Substitutions in a nanobody directed at a DNA/RNA-binding protein Alba-like domain-containing protein

Target sequence: MAYATAVMMHFQSGAKVLTVKARGRSISTAVDVVEVVRRRFFAGKLAIREISIGTQVLGEGSDIRNVSTIEIKVEKTG

Starting nanobody, numbered sequentially along the chain: QVQLVESGGGLVQAGGSLRLSCAASERTSGFGYLGWFRQAPGKEREFVAAIDSFDGKTDYADSVKGRFTISRDNNKNTISLQMNSLKPEDTAVYYCAASDIWVSGLGESSVDHWGQGTQVTVSS

The predicted pose of the binder on its target:
């Protein structure tokens, strides 16, 4: 899990807060990354501070689409 | 399966310009970051430029700042790299790259998809 390792290393280098964002098909990846880091690498020491979901209108004219979005803020507590 | 296809490489004299394009098999808004890396013979692949698909902010390697510009095209499946004031040390295979998600503080450090590469050669 390349993202989870990178997130772990970033927190270990001194970061306290991370934001993860994704749209559409990538939303499941964003959730997976946060859960792997929280449960396996930082059990009890990483808090999910916000989860925001929404819709973004993308495209123009006849190619307008509604796309689901997610934004997850996590904080190292320990 | 996501595919990224580069075009626009070639031979150019020092001081010249080239514009690379990368066509994605999906809308670029479906990715977190899109960008360009390069690899010269005998060297490690290195970061060149990236664009954040959420807010459009760009990031550049110090060696190319002021000379290269990354952009998203209006058709929303393509990113471009405008390369001006080219130097022989810019000679490399240039790769389009994309990540599936955006993570603050990681930037371009996590790449999920790579293109096949396009050769850029800058002669002195």
């Amino acid at each position: 899990m390349a993202y989870a390792t990178a997130v772990m290393m970033h927190f270990q280098s001194g970061a306290k807060v991370l934001t993860v964002k994704a749209r559409g098909r990538s939303i499941s990846t964003a959730v997976d990354v946060v859960e792997v880091v929280r449960r396996r690498f930082f059990a009890g020491k990483l808090a999910i501070r916000e989860i925001s979901i929404g819709t973004q209108v993308l495209g123009e004219g006849s190619d307008i689409r509604n796309v689901s979005t997610i934004e997850i803020k996590v904080e190292k507590t320990g | 399966q996501v595919q990224l296809v580069e075009s626009g490489g070639g031979l150019v004299q020092a001081g010249g310009s080239l514009r690379l394009s990368c066509a994605a098999s999906e809308r670029t808004s479906g990715f977190g970051y899109l960008g360009w890396f390069r690899q010269a013979p005998g060297k490690e692949r290195e970061f060149v430029a990236a664009i954040d698909s959420f807010d459009g902010k760009t990031d550049y390697a110090d060696s190319v700042k002021g000379r290269f510009t990354i952009s998203r095209d209006n058709n929303k499946n393509t990113i471009s790299l405008q390369m001006n004031s080219l130097k022989p040390e810019d000679t490399a295979v240039y790769y389009c790259a994309a990540s599936d998600i955006w993570v603050s503080g990681l930037g371009e450090s996590s790449v999920d998809h790579w293109g096949q590469g396009t050769q850029v050669t800058v002669s002195s």

All structures and binding outcomes here are computed predictions, with no experimental measurement behind them.

1. Following F54V/S99G/G105S, predicted binding is reduced relative to the starting design. In CDR2, Phe54 lies against target strand residues Lys21, Ala22 and Arg23; the smaller Val54 leaves Arg23 and meets target Thr69 and Gln56. In CDR3, Gly99 remains peripheral and Ser105 gains a backbone hydrogen bond to target His10. The nanobody shifts, forming salt bridges to target Lys21 but losing those to Arg25 and Asp63. Loss of the aromatic ring may contribute, and the starting design remains the current lead.

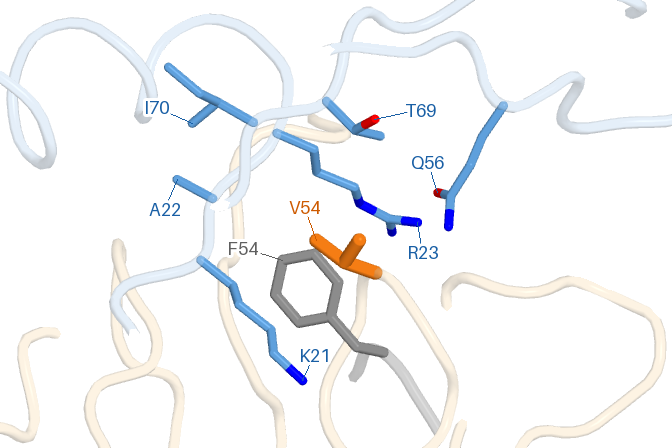
F54V beside target Lys21, Ala22, Arg23 and Thr69, with the old side chain gray, the new one orange and target residues blue. Each close-up shows one of several predicted models, with close polar atoms joined by dashes; the text follows the consensus of the predictions, so the two can differ.

2. For I101V/G105F, both in CDR3, the predicted effect on binding is about neutral. Val101 keeps most of the hydrophobic contacts of Ile101, exchanging target Val33 for Val20. Phe105 covers target Ala6, Val7, His10 and Leu18, which the glycine scarcely approached, but binder Leu106 loses His10. The ring may largely duplicate packing that Leu106 already supplied. Neither substitution is retained.

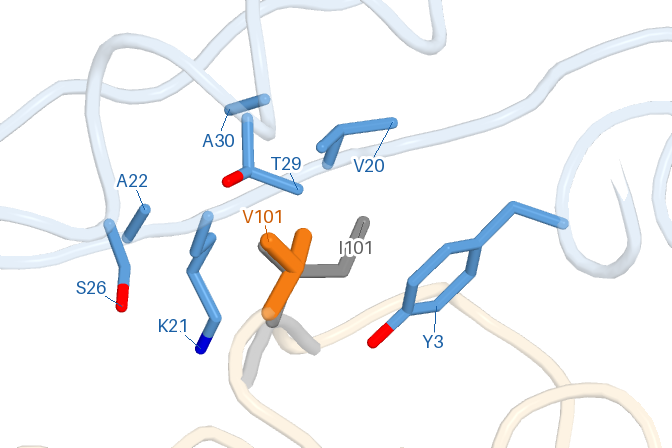
I101V among target Tyr3, Val20, Ala22, Thr29 and Ala30.

3. Set against the current lead, G30A/D112E is predicted to bind less well. Ala30 in CDR1 lacks the backbone hydrogen bond that glycine made to target Ser26, and binder Glu26 no longer packs against target Arg25. In CDR3, Glu112 preserves the aspartate's hydrogen bond and packing with target Tyr3. The visible losses thus lie in CDR1, although a cost from the longer acid cannot be excluded. The lead is unchanged.

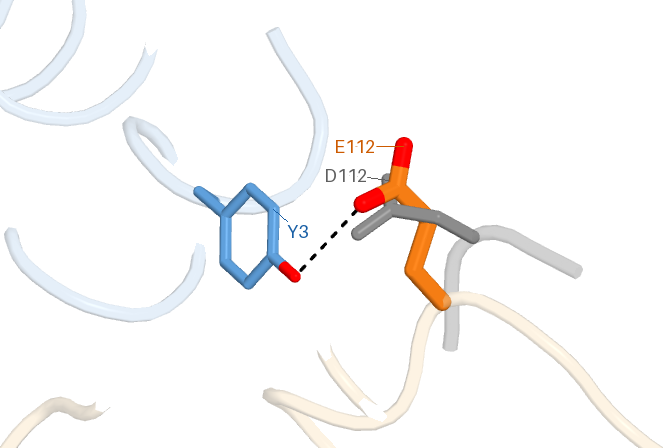
D112E next to target Tyr3.

4. As a result of I101L/W102S/G107R, all in CDR3, predicted affinity increases. Leu101 gives up target Ala22 and Val33 but adds Ser26 and a backbone hydrogen bond to Tyr3. Ser102 loses the tryptophan's packing on target Thr19 yet keeps the backbone pairing with Lys21, an interaction that needs no large side chain. Arg107 reaches target Ala6 and Met9, where glycine had no stable contact. Binder Asp52 and Asp55 gain salt bridges to target Lys21, while the CDR1 bonds to target Arg25 and Ser26 lapse. The gain cannot be assigned to one substitution, and all three enter the current lead.

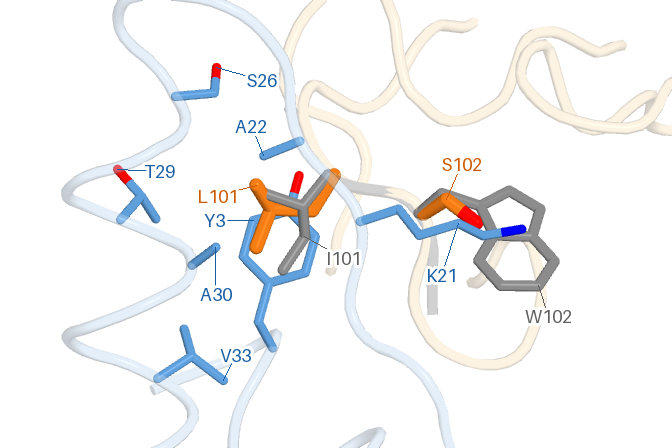
I101L/W102S with target Tyr3, Lys21, Ser26, Thr29 and Ala30.

5. The pair R27E/S104Y seems, in the predictions, to hurt binding. Arg27 in CDR1 forms a salt bridge with Asp63 in a target loop. Glu27 finds target Leu58 and the Gly59 backbone, but places a negative charge near Asp63. In CDR3, Tyr104 packs only against target His10, as the serine did. Charge repulsion is a plausible cause, despite a restored bridge from binder Glu26 to target Arg25. The variant is dropped.

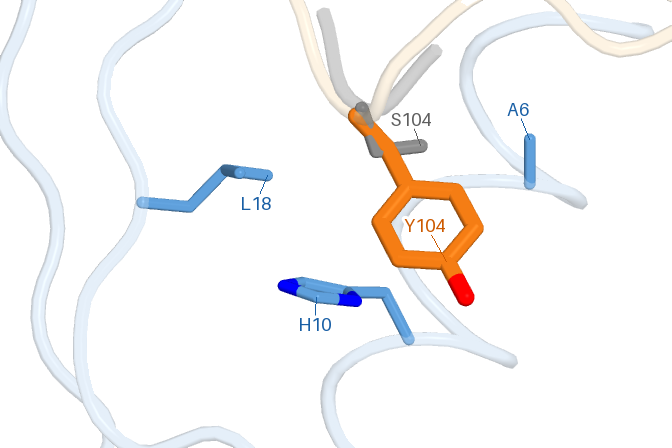
S104Y near target Ala6, His10 and Leu18.

6. The F54Y/S102G variant is predicted to be a much weaker binder than the current lead. Tyr54 retains the phenylalanine's packing and adds hydrogen bonds to the backbone of target Ala22 and Arg23. Gly102 still pairs with the target Lys21 backbone but no longer packs against that residue. A more flexible CDR3 or a partly buried hydroxyl could be costly, but the contacts do not explain so large a decline. The lead stands.

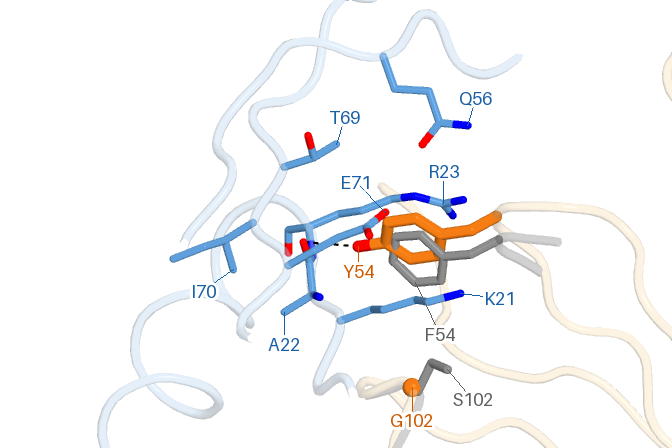
F54Y/S102G along target Lys21, Ala22 and Arg23.

7. Following S53R/R107K, modelled binding is reduced. Ser53 in CDR2 hydrogen-bonds to target Arg23 through both backbone and side chain; Arg53 keeps only the backbone bond and brings like charges together. Lys107 in CDR3 loses the arginine's hold on target Ala6 and Met9, and the bridge from binder Asp55 to target Lys21 disappears. Either substitution could outweigh the contacts gained nearby with target Ser26, Val67 and Thr69, and neither is kept.

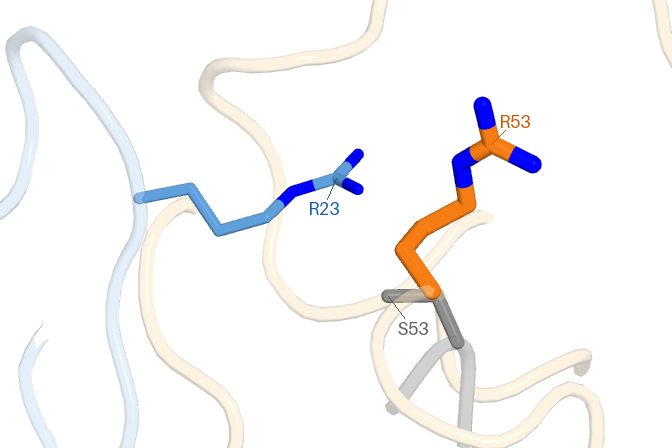
S53R facing target Arg23.

8. For G30S/S104L, the predicted effect on binding is favorable. Ser104 in CDR3 packs against target His10 alone, whereas Leu104 also covers Ala6 and Val7 on the same helix and Leu18 on a strand. Ser30 in CDR1, like the glycine, only brushes the target. Binder Glu26 and Asp100 gain salt bridges to target Arg25, while Phe31 and Asp55 lose polar contacts. Burial of a largely nonpolar patch by leucine is the likeliest explanation, though it is not isolated. Both substitutions join the current lead.

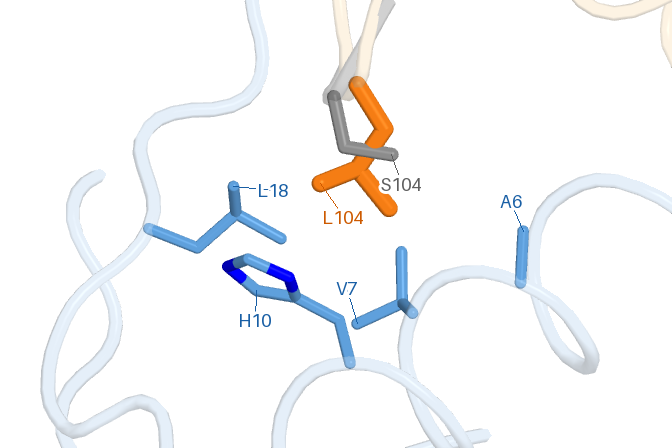
S104L against target Ala6, Val7, His10 and Leu18.

9. Compared with the current lead, F54L/L101I/S102K shows far inferior predicted binding. Leu54 retains only target Arg23 from the strand segment that phenylalanine covers, and neighboring binder Ser53 loses its backbone bond to that arginine. Ile101 regains target Ala22 but loses the backbone hydrogen bond to Tyr3. Lys102 preserves the backbone pairing while setting a positive charge beside target Lys21. Poorer packing and repulsion may add together, and the lead is unchanged.

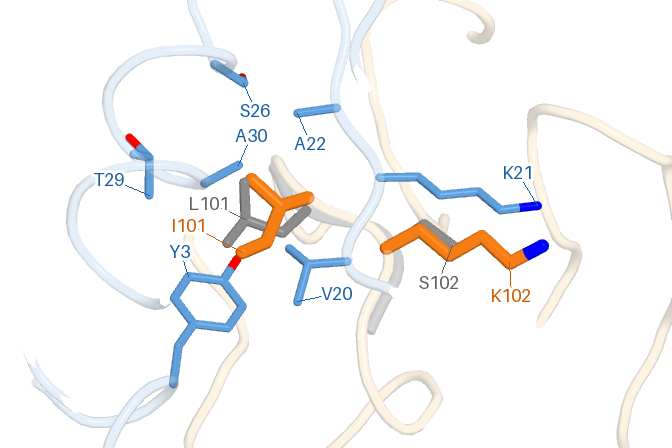
L101I/S102K with target Tyr3, Lys21, Ala22, Thr29 and Ala30.

10. As a result of S53T/S110T, computed affinity increases. Each substitution adds a methyl group while keeping a hydroxyl. Thr53 in CDR2 preserves the hydrogen bonding to target Arg23, and Thr110 in CDR3 keeps the contacts with target Tyr3 while extending to Ala2. The added packing, or tighter backbone preferences from β-branching, may offset the lost salt bridge between binder Asp100 and target Arg25. This variant becomes the current lead.

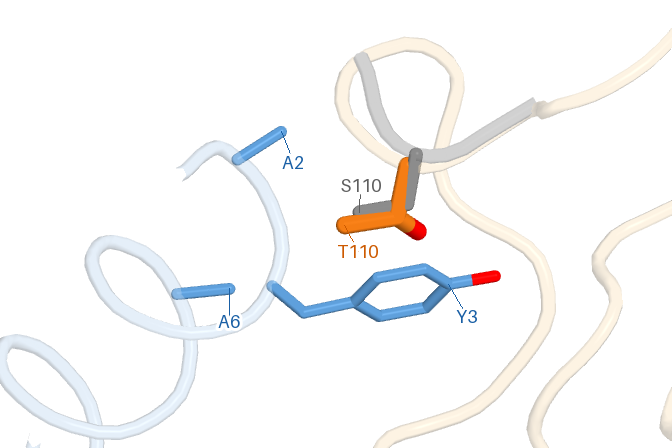
S110T beside target Ala2, Tyr3 and Ala6.

11. In the predictions, S29D/D100K/L104S seems to hurt binding severely. Asp29 in CDR1 keeps the serine's contacts with target Arg23 and Leu58, and Lys100 in CDR3 keeps the backbone bond to target Tyr3. Ser104 hydrogen-bonds to target His10 but uncovers Ala6, Val7 and Leu18. Binder Glu26 also loses its bridge to target Arg25. New salt bridges to target Lys21 apparently cannot compensate, and the variant is discarded.

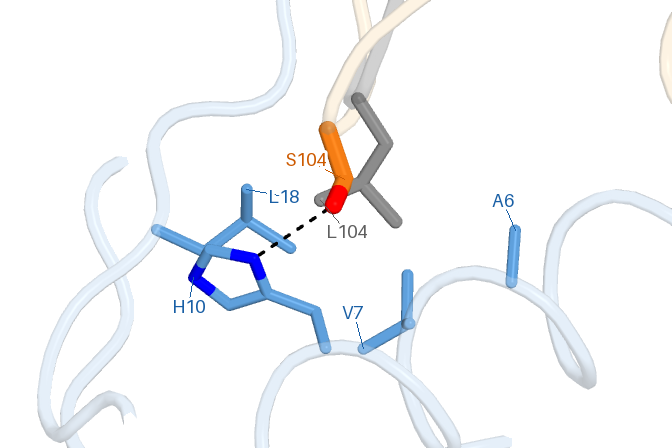
L104S near target Ala6, Val7, His10 and Leu18.

12. The S30Y/L101Y variant is expected to bind far more weakly than the current lead. No reliable pose emerges, so its contacts are unknown. In the lead, Ser30 lies at the edge of the interface, while Leu101 nestles among target helix residues Tyr3, Ser26, Thr29 and Ala30. A bulky, polar-tipped ring may not fit there, although Tyr30 could also interfere. Neither substitution is carried forward.

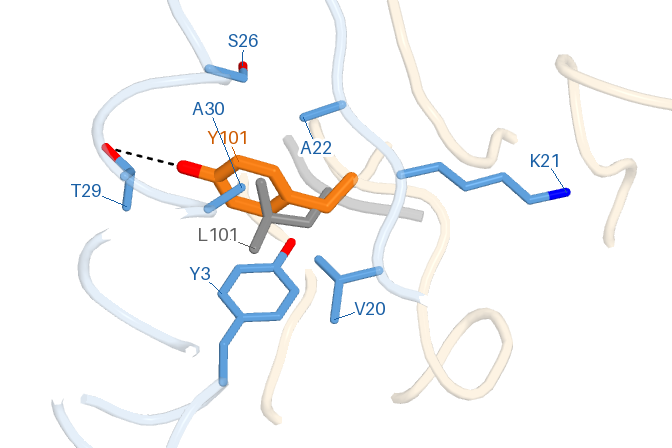
L101Y with target Tyr3, Ser26, Thr29 and Ala30.

13. Following V103N/L104F in CDR3, predicted binding is sharply reduced. Val103 packs against target Tyr3, Leu18 and Val20; the polar Asn103 leaves this hydrophobic group for Thr19 and hydrogen-bonds to its backbone. Phe104 spreads onto target Tyr3 and Val20 but loses His10, and binder residues 101 and 102 each lose some packing. The ring appears to be a poor substitute for two fitted aliphatic side chains. The lead stays in place.

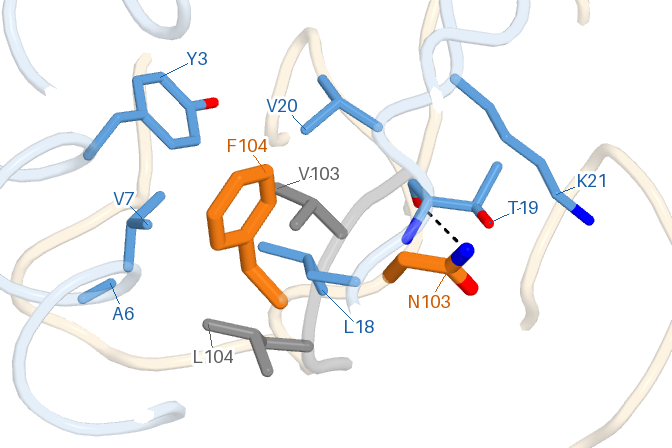
V103N/L104F among target Tyr3, Val7, Leu18, Thr19 and Val20.

14. For F31W/T110D, the modelled effect on binding is unfavorable. Position 31 in CDR1 hardly reaches the target with either ring. Asp110 adds a hydrogen bond to the target Tyr3 backbone but gives up the threonine's packing on Ala2. Binder Leu101 loses target Ser26, while Arg107 regains target Ala6. Desolvating a carboxylate or accommodating tryptophan within the nanobody may be costly; the contacts do not decide between these. The variant is not retained.

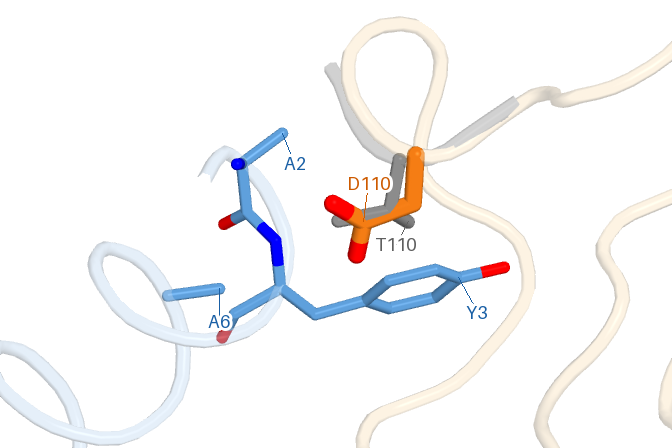
T110D next to target Ala2, Tyr3 and Ala6.

15. Against the current lead, the predicted binding of L101G/D112Q is far inferior, and the complex cannot be modelled with confidence. Gly101 removes the side chain seated between the target helices, and Gln112 removes the charge from a CDR3 residue that hydrogen-bonds to target Tyr3. An unfilled pocket and a looser loop are plausible causes, but the two substitutions are not separated. The lead is kept.

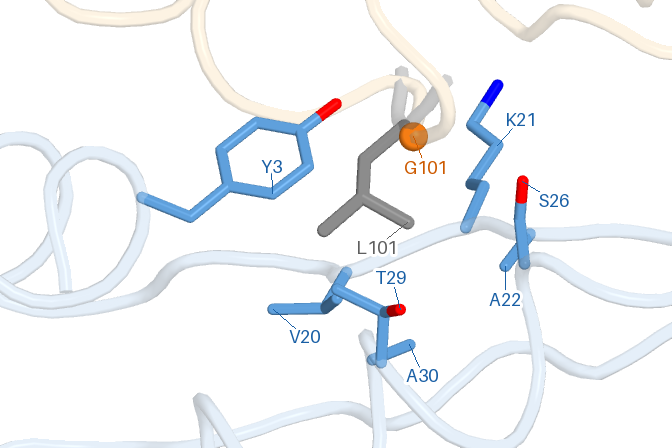
L101G among target Tyr3, Ser26, Thr29 and Ala30.

16. As a result of F54I/S102R, predicted affinity decreases greatly. Ile54 touches target Lys21 but loses Ala22 and Arg23. Arg102 maintains the backbone pairing while placing its charge near target Lys21. As in variant 9, an aliphatic residue at 54 accompanies a cation at 102, so lost ring packing and repulsion remain inseparable explanations. The variant is set aside.

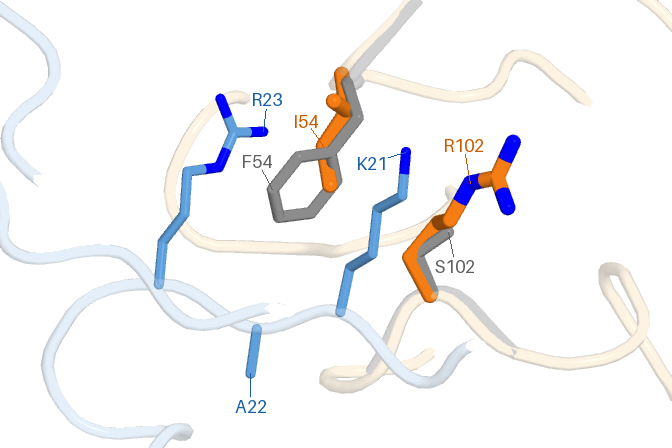
F54I/S102R along target Lys21, Ala22 and Arg23.

17. In the computed comparison, S102Y/T110R seems to matter little for binding. Tyr102 reproduces the serine's backbone pairing and packing with target Lys21, suggesting that this CDR3 position has room for uncharged bulk. Arg110 keeps the threonine's contacts and reaches target Ala6, presumably through its aliphatic stem, and binder Leu101 gains target Val33. These additions bring no clear predicted benefit, so the lead is unchanged.

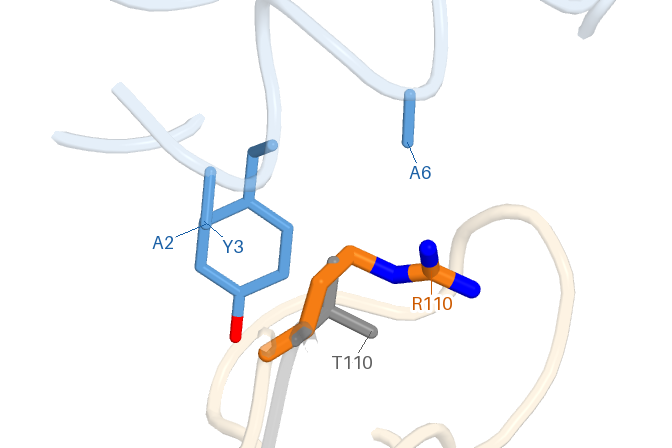
T110R beside target Ala2, Tyr3 and Ala6.

18. The S30H/S99D/S109P variant is a much weaker predicted binder than the current lead. His30 in CDR1 loses the serine's slight contact with target Arg25 and Ser26. In CDR3, Asp99 and Pro109 only graze target Tyr3 and Ala2, respectively, as the serines did. The contacts do not account for the outcome; the new charge or the proline may disturb the loop's own conformation. None is adopted.

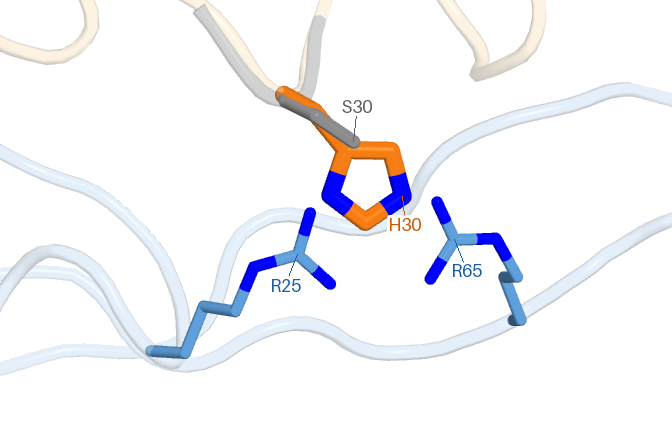
S30H near target Arg25 and Arg65.

19. Following D100K/L104S, predicted binding is reduced. Ser104 again exchanges broad hydrophobic packing for contact with target His10 alone. Lys100 retains the backbone bond to target Tyr3, but cannot form the salt bridge with Arg25 that aspartate makes in some models. The decline is smaller than in variant 11, which differs only by S29D, suggesting that Asp29 adds a penalty in this background despite its unchanged contacts. The lead is retained.

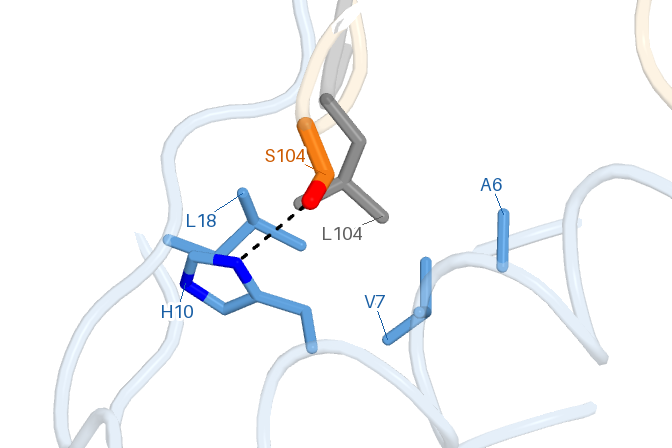
L104S with target Ala6, Val7, His10 and Leu18.

The best design overall is variant 10, which carries G30S/S53T/I101L/W102S/S104L/G107R/S110T. It has a confidently modelled interface and is predicted to bind far better than the starting nanobody.

Final sequence: QVQLVESGGGLVQAGGSLRLSCAASERTSSFGYLGWFRQAPGKEREFVAAIDTFDGKTDYADSVKGRFTISRDNNKNTISLQMNSLKPEDTAVYYCAASDLSVLGLRESTVDHWGQGTQVTVSS

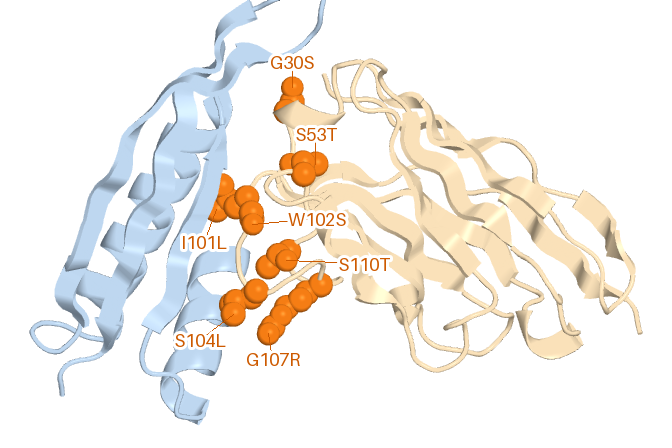
The whole final complex, with the target pale blue, the binder pale orange and side chains that differ from the start shown as orange spheres.

For this target, the predictions favor a CDR3 that presents aliphatic side chains to the helices and the adjoining strand: Leu101 among target Tyr3, Ser26, Thr29 and Ala30, Val103 against Leu18 and Val20, and Leu104 over Ala6, Val7, His10 and Leu18. Binder position 102 pairs with target Lys21 through its backbone and accepts serine or tyrosine, while binder Asp100, Thr110 and Asp112 surround target Tyr3. In CDR2, the predictions favor a small hydroxyl residue at 53, bonding to target Arg23, and phenylalanine at 54, lying across target Lys21 to Arg23. In CDR1, Glu26 and Arg27 complement target Arg25 and Asp63.

Since substitutions are tested in combination, individual preferences remain inferences. The predictions argue against placing like charges beside target Lys21, Arg23 or Asp63, and against replacing binder Phe54. They also disfavor glycine or tyrosine at binder position 101, glycine at 102, and polar residues in place of Val103 or Leu104, even where these offer a new hydrogen bond.